The target is a DUF503 domain-containing protein from a Gemmatimonadota bacterium, and the sequence used here may be just one domain of it. The site is a surface of β-strands rich in valine and alanine, together with the adjoining loops and the N-terminus.

Target sequence: MGAIVGVRVFDIHIEGAQSLKEKRYVLRSVKDRIANRFNVSVAEVGHLDKWQRCEIAVATVSRERVRVERALDAVRSLLDGEPGLRVIETSTDIF

The starting design, a 92-residue helical minibinder: SDEKEERAKLKLEAIKKRLGDFFFRKFGDSKDTAIEILSMIYKQVKNLKEEDEAEASEDDDDDDDEESELDIIFLSELLEFIKELMEYLLSQ

A model of the two together, with the target as the first chain:
């Protein structure tokens, strides 16, 4: 009964991008892998005009809080392992 | 039963309040960001509802029919609230 909603926003540094086109290429690959591997929705939501910075929001819904937490943690782990990306800060809200 | 319905109503109102409060925080920075994140949550709630509907496709044979119906109603009302909030933000 009910639902648990989780939202995590990642502030990310993108090393070496020298154009918005390069940034979008890198981010499309990462976003597609996130959406394909985990039960989450993902979008770029900030720093859209910057080459070496982005905010990525991830949302997931489940009946179990532990599944929400696990999905958001798994996304963080994927991002931590991505060459050329460095997570600067995150913000997590679970409701 | 009345107790199950009241618990479901209380949970629904609590998540609506939390979503509203969260998007008030984000609304101060950008309506577009708030709408994007709300649309992502909408999709995830819809996916959960579709999973529940598929699992109820026929092997559900018992005393939990009321709770399944309440769960589907809960998710349907949450979807309507999220849609209304996005429509409100778009009208601003």
């Amino acid at each position: 009964m009910g639902a648990i909603v989780g939202v995590r926003v990642f502030d990310i540094h993108i090393e070496g991008a020298q154009s918005l086109k390069e940034k979008r290429y890198v981010l499309r690959s990462v976003k597609d892998r996130i959406a394909n591997r985990f039960n989450v929705s993902v979008a770029e939501v900030g720093h859209l005009d910057k080459w070496q910075r982005c905010e990525i929001a991830v949302a997931t819904v489940s009946r179990e809080r532990v599944r929400v937490e696990r999905a958001l943690d798994a996304v963080r782990s994927l991002l931590d392992g991505e060459p050329g990306l460095r997570v600067i800060e995150t913000s997590t809200d679970i409701f | 039963s009345d107790e199950k319905e009241e618990r479901a109503k209380l949970k629904l109102e609590a998540i609506k309040k939390r979503l509203g409060d969260f998007f008030f925080r984000k609304f101060g920075d950008s309506k577009d960001t708030a709408i994007e994140i709300l649309s992502m949550i909408y999709k995830q709630v819809k996916n959960l509802k579709e999973e529940d509907e598929a699992e109820a496709s026929e092997d559900d044979d018992d005393d939990d029919d009321e709770e399944s119906e309440l769960d589907i109603i809960f998710l349907s009302e949450l979807l309507e609230f999220i849609k209304e909030l996005m429509e409100y933000l778009l009208s601003q």

Binder helix 1 gathers around target F95, helix 2 lies across the strands from target V45 to R63, and helix 3 meets the target's N-terminus. Each mutant is compared with its parent, the best design up to that point. All structures and outcomes here come from a prediction model rather than measurement, so real binding may differ.

## Mutant 1: E36K/L48D/F74L

E36K/L48D/F74L is a poorer predicted binder than the starting design. Binder K36 gains a hydrogen bond to the backbone of target E44 but loses A43. Binder D48 meets target V61 instead of S62 and R63, and position 74 shifts from target G2 to M1. Placing a carboxylate against a valine may be costly, though the three effects cannot be separated.

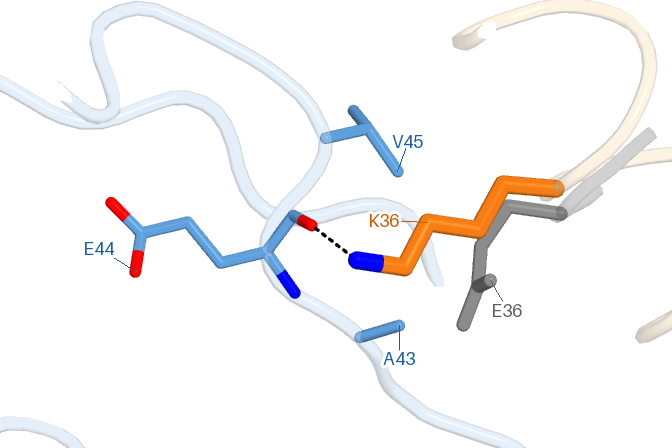
E36K beside target A43, E44 and V45, with the old side chain in gray, the new one in orange and target residues in blue. Dashes in these pictures mark polar contacts in a single prediction; only those that persist from model to model count as bonds in the text.

## Mutant 2: L19I/I37T

With L19I/I37T, predicted affinity is much lower. Binder position 19 keeps its contact with target F95. The clearer change is at binder 37, where isoleucine rests on target V7 and A57 but threonine only grazes V45 and A57. A smaller, polar side chain probably covers this hydrophobic patch poorly.

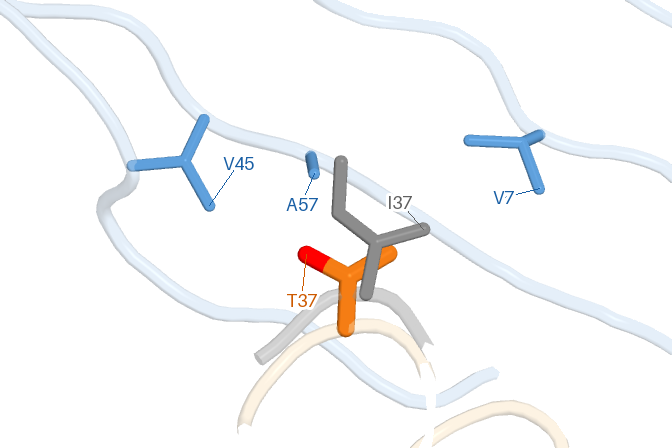
I37T with target V7, V45 and A57.

## Mutant 3: R18L/L19F

Computed binding goes down with R18L/L19F. Both binder positions still touch target F95, and the new phenylalanine also reaches target V5, so the contacts do not explain the decline. Extra hydrophobic contact is no guarantee of improvement.

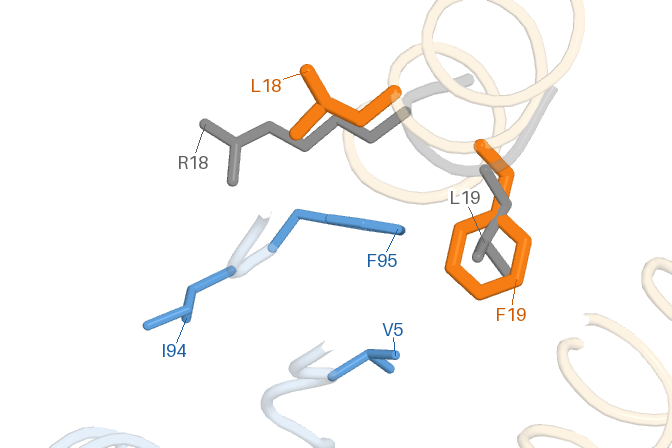
R18L and L19F near target V5, I94 and F95.

## Mutant 4: R7N/E67D

R7N/E67D leaves predicted affinity about the same. Binder position 7 has no consistent partner on the target in either form, and shortening E67 removes only a glancing touch on target M1. Both seem peripheral, and the starting design remains the parent.

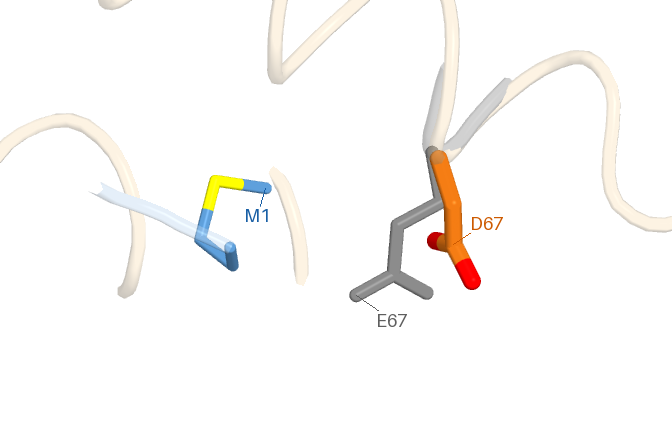
E67D beside target M1.

## Mutant 5: E36L/M40V/I41L

E36L/M40V/I41L is far inferior by the score. Binder M40 spreads over target S41, V42, A57, V58 and A59, whereas valine reaches only S41 and A59. Binder L36 loses target A43, and both L41 and the unchanged I37 lose target V7. Every new residue is hydrophobic, so the likely problem is shape, with thinner packing along the middle of helix 2. No single mutation can take the blame.

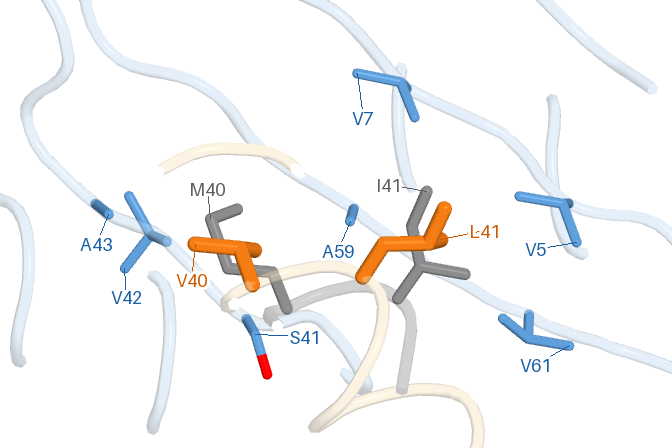
M40V and I41L with target V5, V7, S41, V42, A43, A59 and V61.

## Mutant 6: R25K/M40Q/Q44F

Computed binding is essentially unchanged by R25K/M40Q/Q44F, and the parent stays. Binder position 25 remains off the interface. Binder Q40 retains only target S41, while F44 gives up glutamine's hydrogen bond to that serine and adds target N39 to V40, T60 and V61. Elsewhere, binder I37 loses its packing, but F27 and I41 gain target V45 and A59, respectively. Gains and losses may be cancelling.

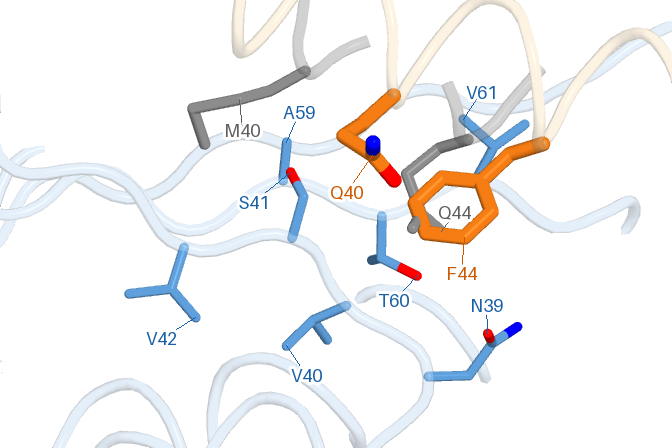
Q44F and M40Q with target N39, V40, S41, V42, A59, T60 and V61.

## Mutant 7: A8S/I41E

A8S/I41E is a much poorer predicted binder. The mutant cannot be placed reliably on the target, so its contacts are unknown. In the parent, binder A8 hardly reaches target M1, while I41 sits against target V5 and V7. Burying glutamate there would strip water from a charge without offering it a partner, which makes I41E the likelier cause.

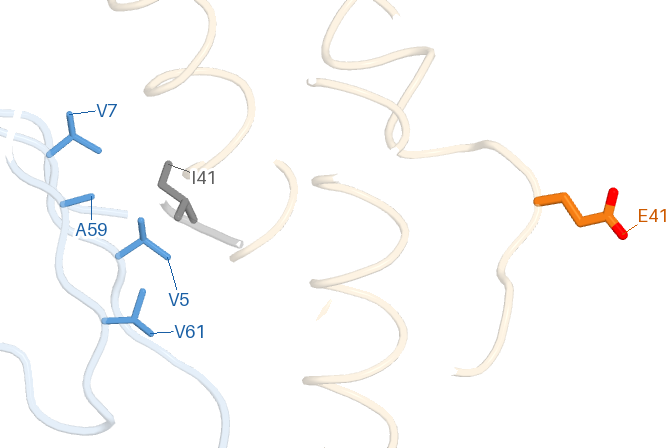
I41E laid onto the parent's pose, with target V5, V7, A59 and V61.

## Mutant 8: M40L/E67D/D71T

Predicted affinity is higher with M40L/E67D/D71T. Binder L40 keeps most of methionine's footprint, exchanging target V58 for A43. Binder D67 stays marginal, and F74 gains target A3. Binder T71 gives up aspartate's salt bridge to target R63 and its hydrogen bond to the M1 backbone, so those bonds appear dispensable.

Leucine is less flexible than methionine and may cover the strands at a lower entropic cost, but its contribution is not isolated. All three mutations pass into the new parent.

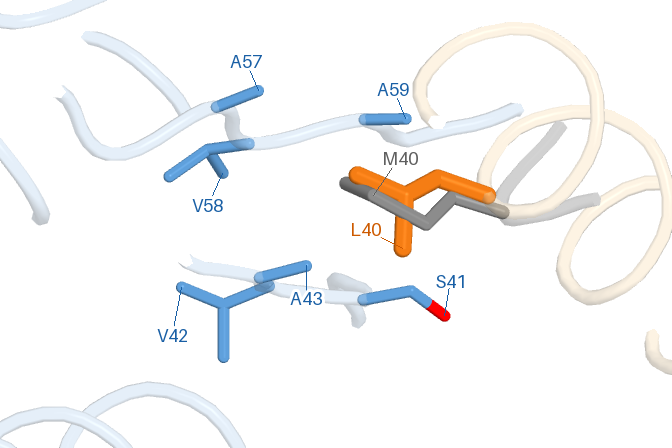
M40L with target S41, V42, A43, A57, V58 and A59.

## Mutant 9: L19A/F22A/L48I

L19A/F22A/L48I is inferior to the new parent by the score. Binder A19 scarcely reaches target F95, and A22 keeps F95 but loses D93. Binder I15 and R18 also let go of F95, although F23 moves in. Binder I48 settles on target V61 and S62, where leucine in this parent makes only light contacts nearby. A looser cluster around the target's aromatic ring plausibly outweighs that gain.

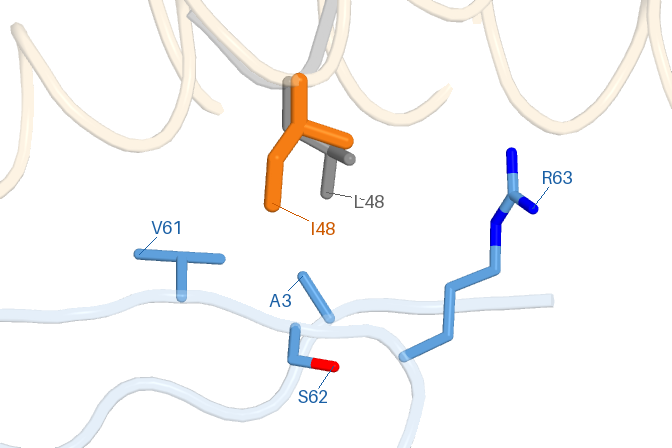
L48I with target A3, V61, S62 and R63.

## Mutant 10: I37V/Q44E

With I37V/Q44E, computed binding goes down. Binder V37 holds target V7 but loses A57. Binder E44 loses target A59, yet keeps the hydrogen bond to target S41 and adds one to its backbone. The extra bond may not repay the cost of partly burying a charge, and the smaller residue at 37 could also contribute.

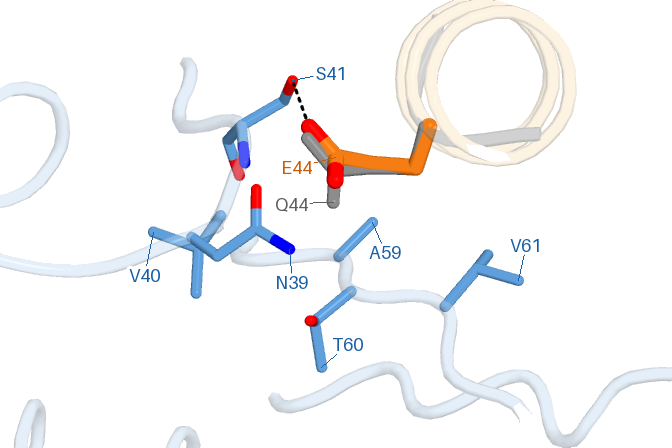
Q44E with target N39, V40, S41, A59, T60 and V61.

## Mutant 11: F22M/E36M

F22M/E36M is level with the parent by the score and is not kept. Each methionine inherits the old partners: target D93 and F95 for binder 22, and target A43 and V45 for binder 36. This suggests that neither the ring at 22 nor the charge at 36 is essential.

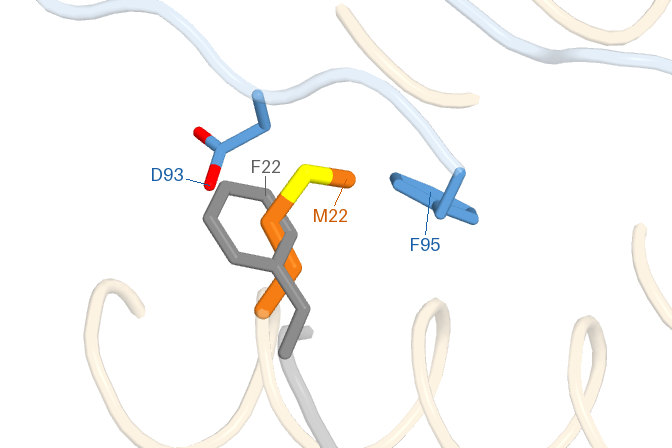
F22M beside target D93 and F95.

## Mutant 12: A8T/E36S/I37V

Predicted affinity holds roughly steady with A8T/E36S/I37V, so the parent is retained. Binder T8 adds a hydrogen bond to the backbone of target M1, while S36 loses target A43 and V37 again loses target A57. That valine is tolerated here points toward Q44E as the liability in mutant 10, although T8 could be masking a loss.

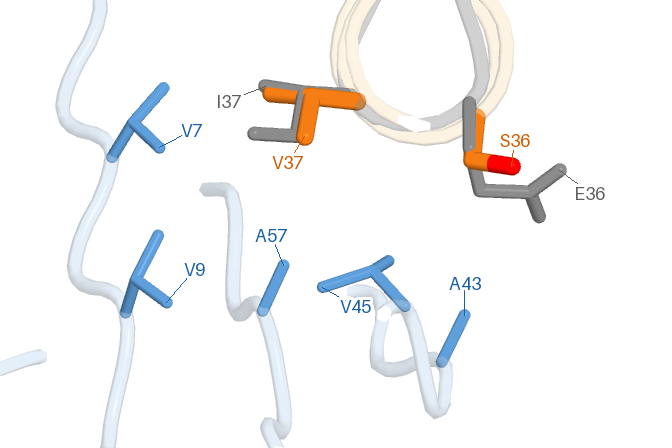
I37V and E36S with target V7, V9, A43, V45 and A57.

## Mutant 13: A8T/L40I

A8T/L40I is a better predicted binder and becomes the parent. Binder T8 again hydrogen-bonds to the backbone of target M1, which alanine's side chain cannot do. Binder I40 releases target V42 and A43 and takes up V58, keeping S41, A57 and A59. Elsewhere, binder I15 gains target V5, K26 forms a salt bridge with target D93, and D67 meets target M1, while E36 loosens its hold.

A8T and the salt bridge both appear in mutant 12 without a net gain, so the fit of isoleucine may matter here. The other mutations in that mutant leave this uncertain.

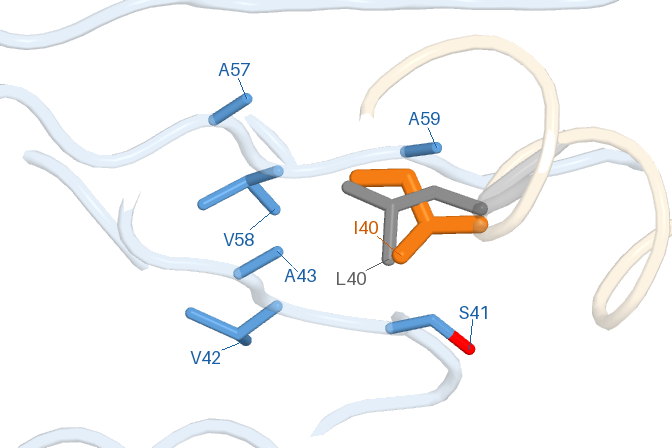
L40I with target S41, V42, A43, A57, V58 and A59.

## Mutant 14: F22W/K43H

Predicted affinity is lower with F22W/K43H. Binder W22 touches target D93 and F95 as phenylalanine does, and position 43 only skims target S41 either way. The salt bridge to target D93 passes from binder K26 to R25. The larger ring may disturb its neighbours, but the contacts offer no clear cause.

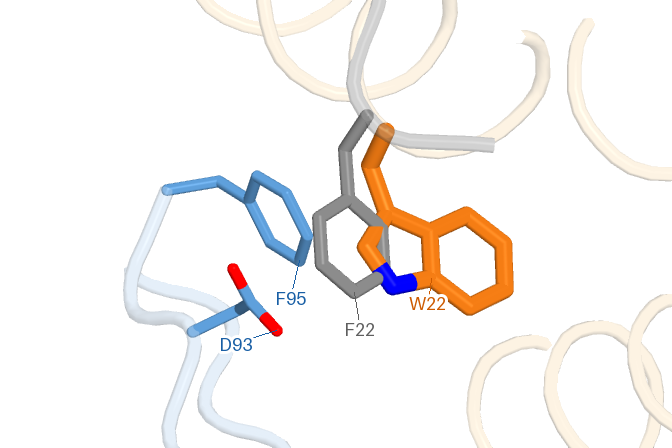
F22W beside target D93 and F95.

## Mutant 15: E55Q/L70E

E55Q/L70E is inferior by the score. Binder Q55 loses a faint contact with target R63, and E70 no longer lies against target M1 as leucine does. Losing hydrophobic cover for that methionine is a reasonable explanation, and weaker attraction to the arginine may add to it.

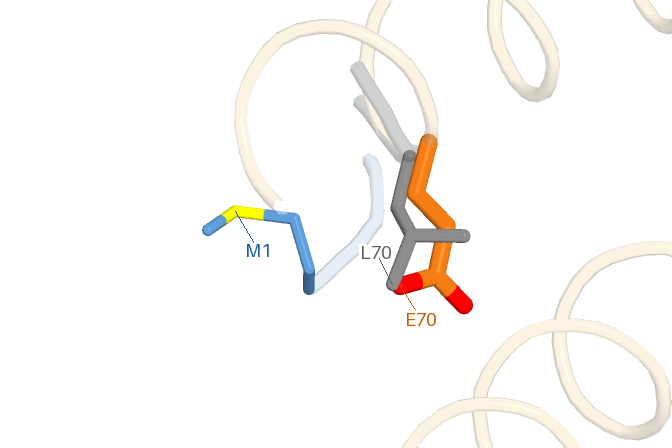
L70E beside target M1.

## Mutant 16: I15V/E36D

Computed binding hardly moves with I15V/E36D, and neither mutation is carried forward. Binder V15 loses target V5 but keeps F95, suggesting that the reach to V5 matters little. Binder position 36 only brushes target E44 and V45, whichever acid occupies it.

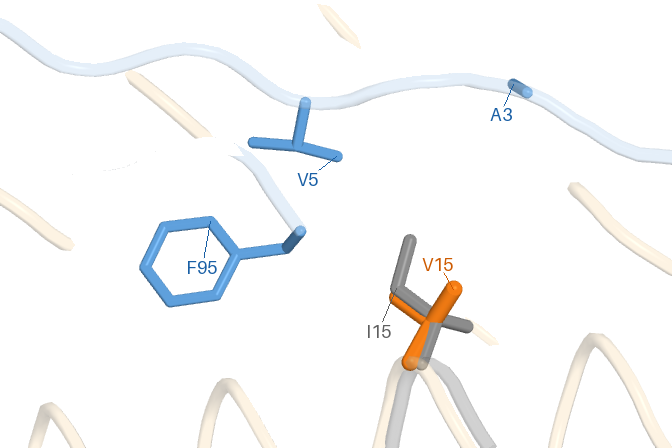
I15V with target A3, V5 and F95.

## Mutant 17: L19I/F22Y/S68K

L19I/F22Y/S68K is comparable to the parent as a predicted binder and does not replace it. Binder I19 keeps target F95, and position 68 stays off the interface. Binder Y22 preserves phenylalanine's contacts and adds a hydrogen bond to target D93, perhaps worth little where water competes. The tolerance of L19I here supports I37T as the main problem in mutant 2.

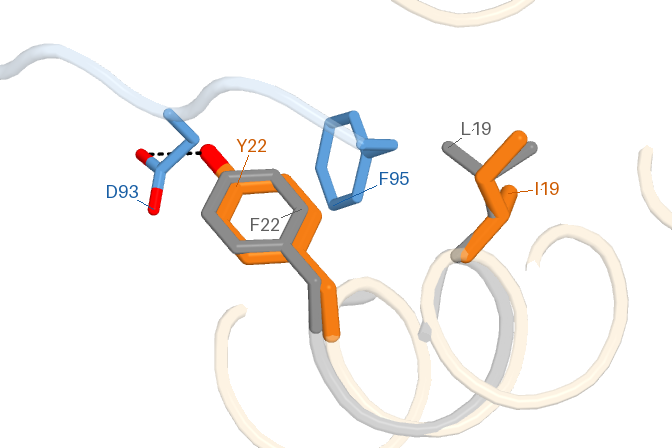
F22Y and L19I with target D93 and F95.

## The best design

The best design overall is mutant 13, which carries A8T/M40I/E67D/D71T relative to the start. Its predicted affinity is higher than that of the starting design, and its interface is modelled with confidence.

Final sequence: SDEKEERTKLKLEAIKKRLGDFFFRKFGDSKDTAIEILSIIYKQVKNLKEEDEAEASEDDDDDDDEDSELTIIFLSELLEFIKELMEYLLSQ

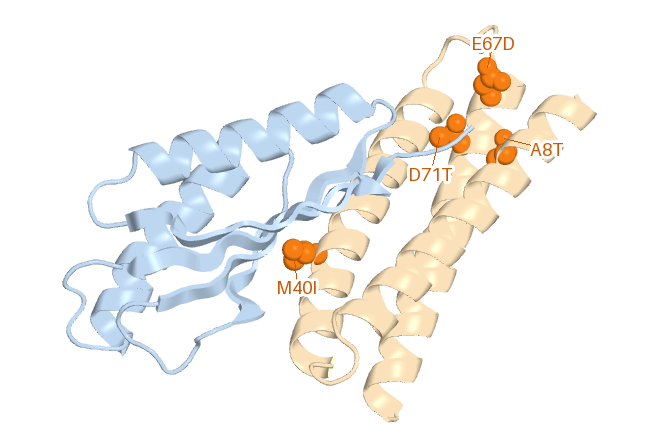
The whole final complex, with the target in pale blue, the binder in pale orange and side chains that differ from the start as orange spheres.

## What this target wants from a binder

The predictions favor a well-fitted hydrophobic face on helix 2. Binder I37 covers target V7 and A57, binder I41 covers target V5 and V7, and isoleucine or leucine at binder 40 lies over target S41, A57 and A59. Beside them, neutral Q44 both packs and hydrogen-bonds to target S41. Binder T33, V45 and D52 meet target V45, V61 and R63, respectively, but their importance is untested.

On the flanks, the predictions favor medium to large hydrophobic side chains at binder 15, 19 and 22 around target F95, with phenylalanine, methionine or tyrosine all acceptable at 22. Binder T8, L70 and F74 provide a hydrogen bond and nonpolar cover for the target's N-terminus. Binder 36 is fairly permissive, accepting methionine, serine or aspartate.

Because the mutations come in groups, what to avoid is an inference. The strongest warnings are against a charge at binder 41, threonine at 37, and reshaping 36, 40 and 41 together so that packing thins. Acids at 44, 48 or 70, paired alanines at 19 and 22, and tryptophan at 22 also appear in poorer predicted binders. Overall, the predictions favor preserving close nonpolar fit across the strands over simply adding hydrogen bonds or salt bridges.